# A nanobody against KhpA: helix face and strand edge

A binder for this site on KhpA, a bacterial RNA-binding protein, faces a mixed chemical problem. Nonpolar side chains that can be buried lie among acidic ones that prefer water, and the backbone running into a neighboring strand offers hydrogen bonds that depend on close alignment.

Target sequence: MSAPRDEFAADAAVNPAVDPADLPQGDELTIGQERVLELISYVVVNLVSHPADVTVDILHRQDRDVYQVKVNPEDLGRVIGKGGQTARALRVLLTAVSARTDQRIGLDIVE

Starting nanobody: QVQLAESGGGLVQAGGSLRLSCAASGRTDSLFSMGWFRQAPGKERDFVAGILVGLDHPYYADSVKGRFTITRDNYKNTLYLQMDSLKPEDTAVYYCKGAGPPLGLSGADGVWGQGTLVTVSS

The predicted pose of the binder on its target:
């Protein structure tokens, strides 16, 4: 059973079955959340040298959803950019998306 | 739940080509990303190529860029890896992986297939 049935961290062996018990990874996203994840993921995987290490989690804060991007430590500078300019550009784009889609969106980039 | 089944591995001469398939079944609408990894004897499992499913956007490890092409057939729910200009160092068991958010194909989350062996002889 084995691996696959877990919630969706890789568990265990190619074999494990945790009852995946639950692993609603993305299962309950709204269409708007899915589009924001796609946008962020598209941009970040094209900026980095280790795209398989990119993760984007949604943290539900009281007044907004914060998309937390993690990257390989060697790639952090590529996503932040000189003087933070790349991260700032991405935040400006997400601000426009927030206004257009009536979503409240935050971005946090961590290692 | 999603199930993945790889096929298409085999023995091929250096310089040759091979196409791997990964058929997905079950709740395939939960997949955010899919990809291929490989594990050579005695080595760790390494990333080969991935695709952002909703955007149909591929990305590759540097060691295969230009030689391998990942594609997905949405109608058949099947992921493909076309491998051209094969070298003996491409010999490995190739695994298909699918994941929902968070994206991270290297992360612990996700579903793996059972693997298909590719042997490249000189």
């Amino acid at each position: 059973m084995s691996a696959p049935r877990d919630e969706f961290a890789a568990d265990a062996a190619v074999n494990p079955a945790v009852d995946p018990a639950d692993l609603p990874q993305g299962d309950e996203l709204t269409i708007g959340q899915e589009r924001v994840l796609e946008l962020i993921s598209y941009v970040v995987v094209n900026l980095v040298s280790h795209p398989a290490d990119v993760t984007v989690d949604i943290l539900h804060r009281q007044d907004r959803d914060v998309y937390q991007v993690k990257v390989n430590p060697e790639d952090l500078g590529r996503v932040i950019g000189k003087g933070g300019q790349t991260a700032r550009a991405l935040r400006v784009l997400l601000t426009a998306v927030s206004a257009r889609t009536d979503q409240r969106i935050g971005l946090d980039i961590v290692e | 739940q999603v199930q993945l089944a790889e096929s298409g591995g085999g023995l091929v001469q250096a310089g040759g080509s091979l196409r791997l398939s990964c058929a997905a079944s079950g709740r395939t609408d939960s997949l955010f990303s899919m990809g291929w990894f490989r594990q050579a004897p005695g080595k760790e499992r390494d990333f080969v190529a991935g695709i952002l499913v909703g955007l149909d956007h591929p990305y590759y490890a540097d060691s295969v860029k230009g030689r391998f092409t990942i594609t997905r057939d949405n109608y058949k729910n099947t992921l493909y890896l076309q491998m051209d200009s094969l070298k003996p160092e491409d010999t490995a068991v190739y695994y298909c992986k699918g994941a929902g958010p968070p994206l991270g194909l290297s992360g612990a989350d996700g579903v793996w297939g059972q693997g298909t062996l590719v042997t490249v002889s000189s």

Residues are numbered sequentially along each chain, without an antibody numbering scheme. All complexes here are computed models, and the binding outcomes are predictions drawn from them rather than measurements.

At the start, binder F32 in CDR1 and L52, L55 and H57 in CDR2 cover a target helix running through L37, E38, S41, Y42 and N46. CDR3 follows the target from A52 to D57. Each step mutates the incumbent, the best design so far, and is judged against it.

## The margins of the interface

Step 1, Y59L, may render the binder less potent than the incumbent, by prediction. In CDR2, the tyrosine rests against target V45 and P51, and leucine reaches the same residues. The binder moves, however, and its L52 and S106 lose their packing with target Y42 and A52, respectively. A branched side chain may be a poor substitute for a flat ring here.

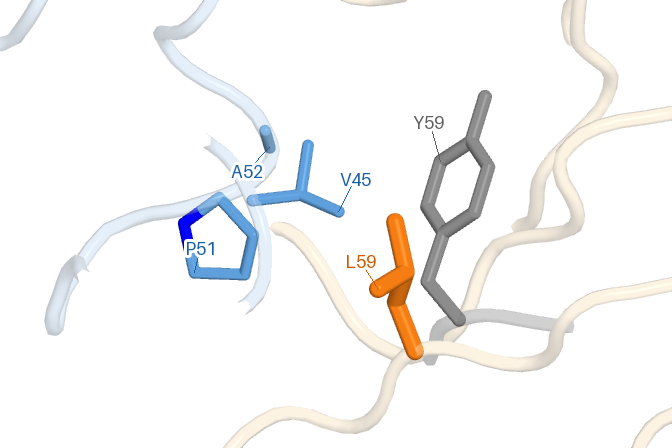
Y59L beside target V45, P51 and A52, with the old side chain gray, the new one orange and target residues blue. These views use one predicted model apiece and draw its polar contacts as dashes; some don't hold up in repeat predictions, and the text doesn't count them.

Step 2, A108G/D109G, probably gives a worse binder in the model. It removes a like-charge approach between CDR3 D109 and target E7, and neither glycine makes a lasting contact. Binder P102 gains target V56, but L105 loses its backbone hydrogen bond to target A52. Added loop flexibility may outweigh any electrostatic relief.

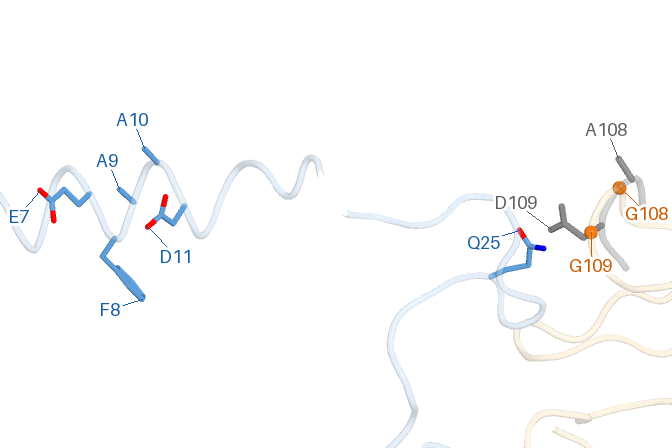
A108G/D109G with target E7 to D11 and Q25.

Step 3, D56G, has a predicted effect that is unfavorable for binding. Neither residue engages the target steadily from this CDR2 position, although the binder settles differently. The contacts do not explain the loss.

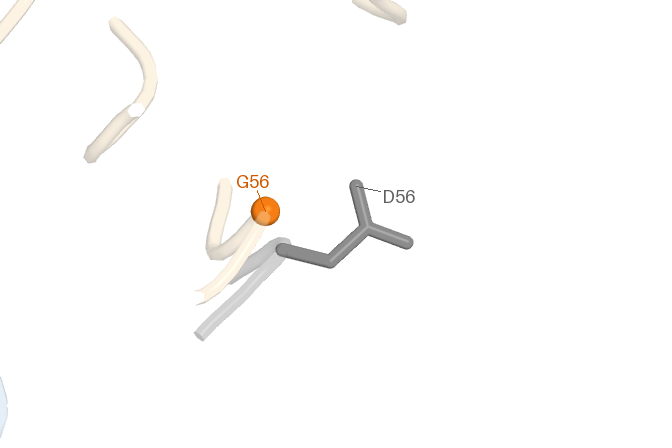
D56G, with no target residue near enough to be drawn.

## The helix face and the length of CDR3

Step 4, L52Y, appears to compromise predicted binding severely. The CDR2 leucine nestles against target S41 and Y42, whereas the tyrosine variant cannot be placed reliably. A longer, rigid side chain with a polar tip plausibly does not fit against this part of the helix.

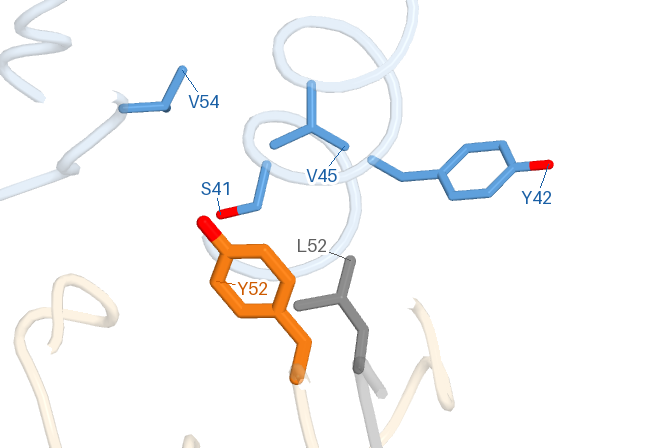
L52Y with target S41, Y42, V45 and V54.

For step 5, L105K, the modeled complex suggests looser binding. The CDR3 leucine donates or accepts a backbone hydrogen bond at target A52; the lysine has no stable partner. Neighboring binder S106 also loses its hold on target A52 and D53. Although a positive charge might seem suited to an acidic target, this one forms no salt bridge and seems to dislodge the segment.

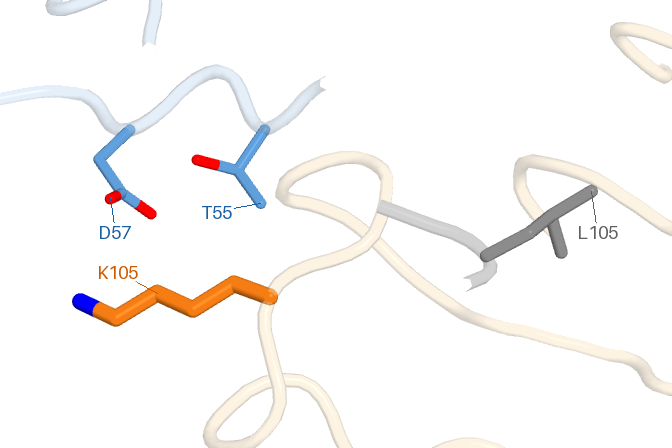
L105K near target T55 and D57, with the old binder laid onto the new pose.

In step 6, the D109I variant is predicted to perform far worse than the incumbent. The CDR3 aspartate's proximity to target E7 gives way, in a repositioned complex, to isoleucine lying against target D22. A hydrocarbon is an indifferent partner for a carboxylate. Together with step 2, this suggests that the aspartate has some value, perhaps to loop shape, despite its charge.

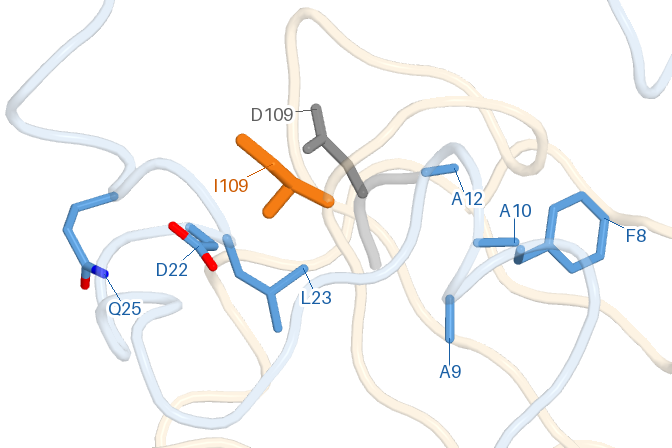
D109I with target F8, A9, A10, D22 and L23.

Step 7, G110P, may render the binder much less potent, according to the model. The CDR3 glycine has no regular target contact, and the proline variant yields no dependable complex. Proline may forbid a backbone conformation that the loop needs.

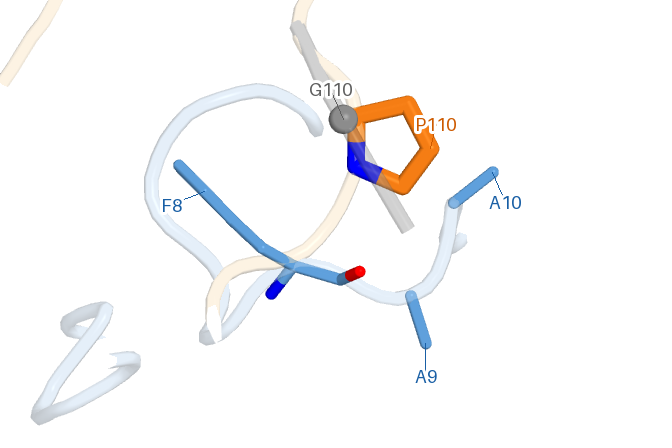
G110P, laid onto the earlier design's pose, with target F8, A9 and A10.

Step 8, G104W/A108G, is predicted to give a much worse binder. In CDR3, G104 hydrogen-bonds through its backbone to target V54, while A108 has no consistent contact. The variant's position on the target is uncertain. An indole could crowd such a close backbone approach, but the paired mutations prevent a firm attribution.

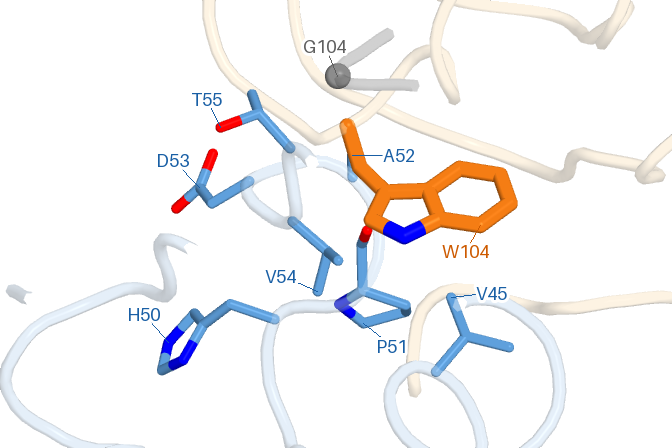
G104W, laid onto the earlier design's pose, with target V45 and H50 to T55.

Step 9, Y59D/G107T, has a strongly unfavorable computed effect, and no credible arrangement emerges. The first mutation puts a carboxylate where a ring covered nonpolar target V45 and P51. The second adds a branched side chain at a CDR3 glycine that had no settled contact. Either a desolvation cost or loop strain could be responsible.

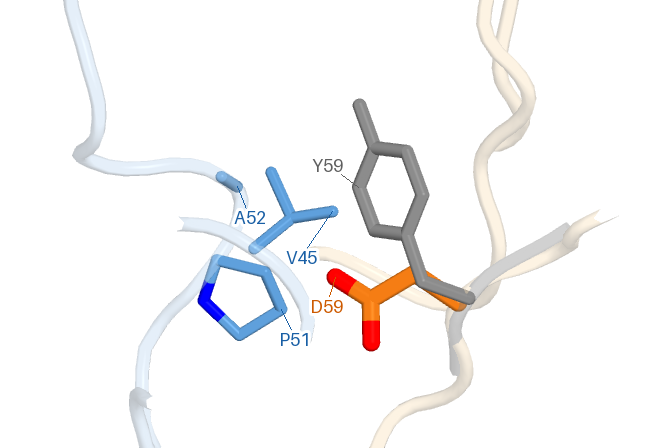
Y59D, laid onto the earlier design's pose, with target V45, P51 and A52.

## The nonpolar surface between helix and strand

Step 10, L52F/L103I, appears to compromise binding in the model. Binder position 52 trades target S41 and Y42 for V45. Position 103, in CDR3, leaves target V54 for L37 and a backbone hydrogen bond to V56. Meanwhile binder F32 slides from target E38 and S41 to L29 and E34, and H57 loses its packing with target Y42. The new contacts apparently do not repay the disturbance along the helix.

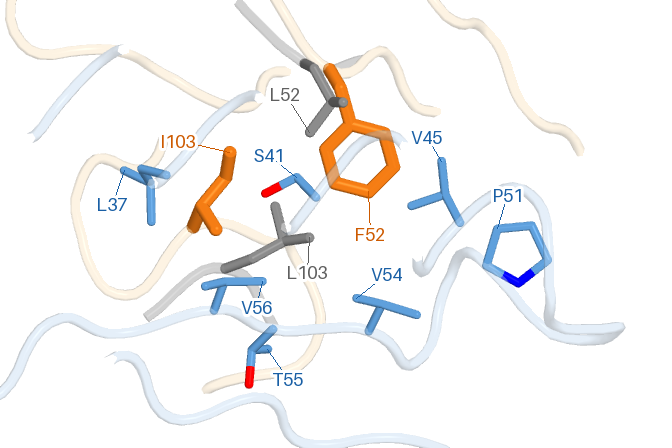
L52F/L103I with target L37, S41, V45, V54 and V56.

For step 11, P102K/L103F, the modeled complex suggests essentially unchanged binding. The CDR3 proline lay against target T55 and D57; lysine only grazes a spread of residues, including acidic D27 and D57. Phenylalanine turns position 103 from target V54 to P24. Binder P101 loses target L37, and L105 and S106 weaken their hold on target A52. Gains and losses may simply cancel.

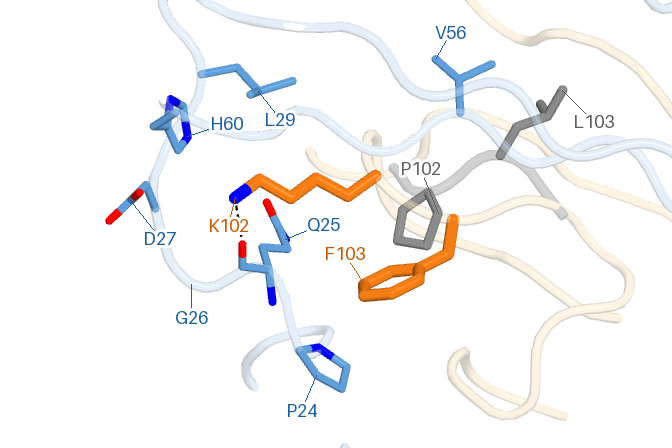
P102K/L103F with target P24, Q25, D27, L29 and V56.

In step 12, the Y59F variant is predicted to perform better than the incumbent. Phenylalanine keeps the contacts with target V45 and P51 and lacks only the hydroxyl. The binder adjusts, giving up the L105 backbone bond and S106 packing at target A52, so added contacts do not account for the gain. Given the leucine result, the likely inference is that this nonpolar patch favors a ring with no polar group to desolvate. Y59F is carried forward into the new incumbent.

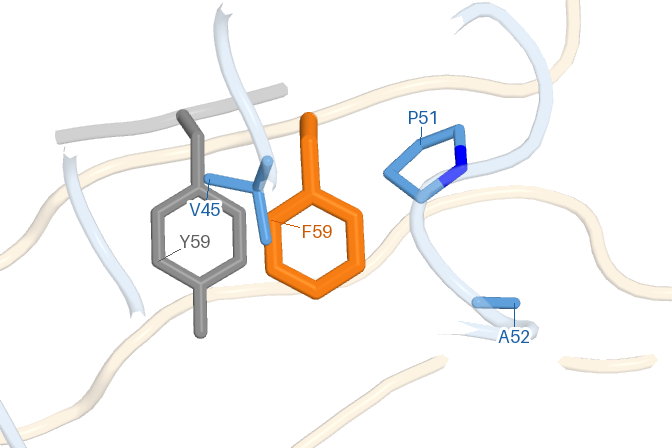
Y59F with target V45, P51 and A52.

Step 13, L52M/F59M, may render the binder far less potent, by prediction. Flexible methionines replace the leucine at target S41 and Y42 and the ring at target V45 and P51, and the model finds no trustworthy placement. Nonpolar character alone seems insufficient at one or both positions.

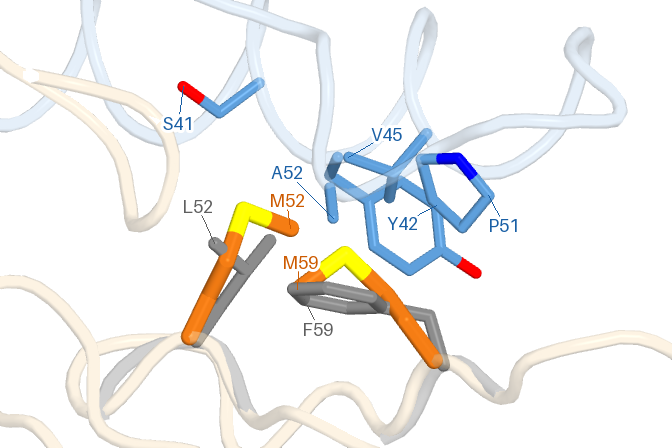
L52M/F59M, laid onto the earlier design's pose, with target S41, Y42, V45 and P51.

Step 14, L103W, is probably a neutral change in the model. In the incumbent, the leucine only brushes target V56. Tryptophan hydrogen-bonds to target S41 and lies against S41, V45, V54 and V56, but binder L52 loses target Y42. The indole may gain its room at the expense of CDR2, and the mutation is not retained.

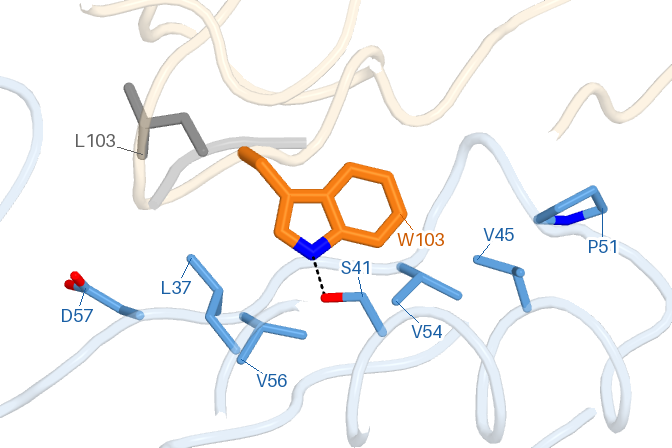
L103W with target L37, S41, V45, V54 and V56.

Step 15, G98R/L103I, has a predicted effect that is unfavorable for binding. CDR3 position 98 finds no steady partner as either glycine or arginine. Isoleucine again meets target L37 and bonds to the V56 backbone, and binder S106 gains packing with target D53. However, binder F32 loses target E38 and F59 loses target V45. As in step 10, the helix contacts suffer, although neither step isolates L103I.

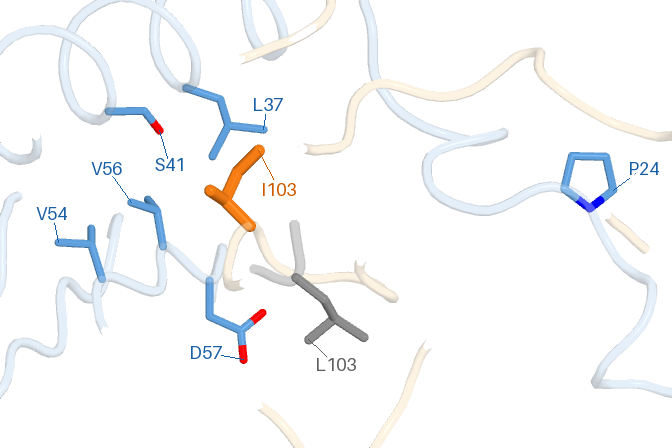
L103I with target P24, L37, S41, V54 and V56.

## CDR3 along the strand edge

Step 16, P102F/L105K, appears to compromise predicted binding heavily. Proline sat against target V56 and D57, whereas phenylalanine meets T55. Position 105 goes from skimming target A52 to skimming A52 and D53. Binder F47 gains target P51, but P101 loses target L29 and S106 loses its hydrogen bonds to target A52. The S106 disruption echoes step 5, so the lysine may contribute.

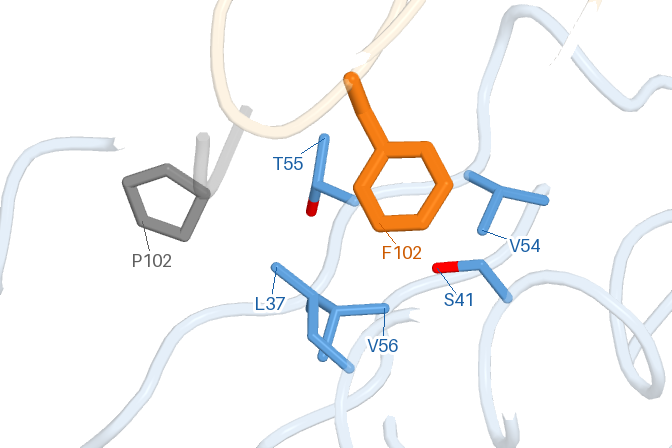
P102F with target L37, S41, V54, T55 and V56, the old binder laid onto the new pose.

For step 17, P102G/G104A, the modeled complex suggests tighter binding. Glycine replaces proline's packing at target V56 and D57 with a backbone hydrogen bond to V56; unlike proline, it has an amide hydrogen to offer. Position 104, formerly in faint contact with target V54 and T55, now rests against D53. Binder L105 recovers its backbone bond to target A52, and both L105 and S106 close against that residue. The pair seems to improve the loop's alignment, though the two contributions cannot be separated. Both mutations are kept.

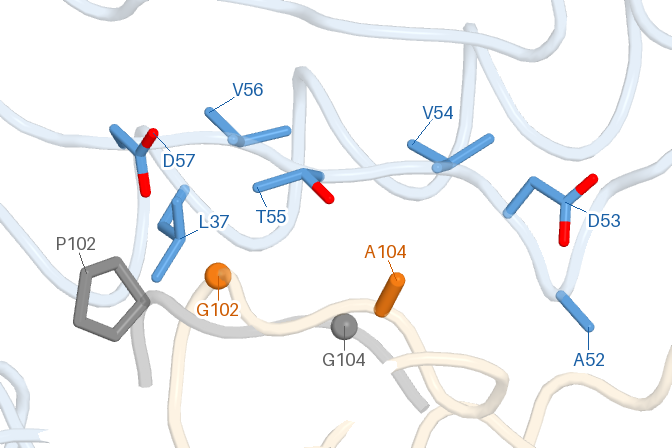
P102G/G104A with target L37 and A52 to D57.

## The assembled interface

The best design overall carries Y59F/P102G/G104A. It is predicted to bind far better than the starting nanobody, and its interface is modeled with confidence.

Final nanobody: QVQLAESGGGLVQAGGSLRLSCAASGRTDSLFSMGWFRQAPGKERDFVAGILVGLDHPFYADSVKGRFTITRDNYKNTLYLQMDSLKPEDTAVYYCKGAGPGLALSGADGVWGQGTLVTVSS

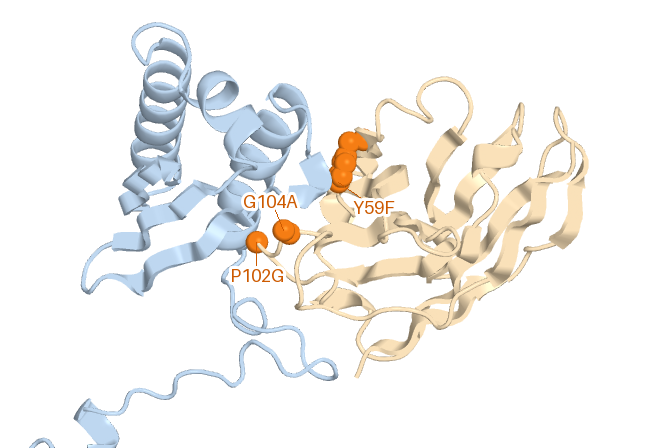
The whole final complex, with the target pale blue, the binder pale orange and side chains that differ from the start as orange spheres.

On the helix face, the predictions favor nonpolar side chains of matched shape. Binder F32 covers target L37, E38 and S41; L52 meets S41 and Y42; L55 meets E38 and Y42; and H57 lies against Y42 while hydrogen-bonding to N46. Leucine fares best among the residues tried at binder position 52. A plain aromatic ring is favored at position 59, over target P51, with framework F47 beside target A52.

Along CDR3, the predictions favor backbone pairing and small side chains: glycine at 102 bonded to target V56, together with alanine at 104 against target D53. Binder L105 and S106 grip target A52, and the serine also hydrogen-bonds to target D53. Position 103 accepts a large aromatic without predicted benefit.

The computed outcomes argue against tyrosine at binder position 52, lysine at 105, proline at 110 and, less certainly, bulk at 104. They also favor keeping binder D56 and D109, although neither makes an attractive contact with the target.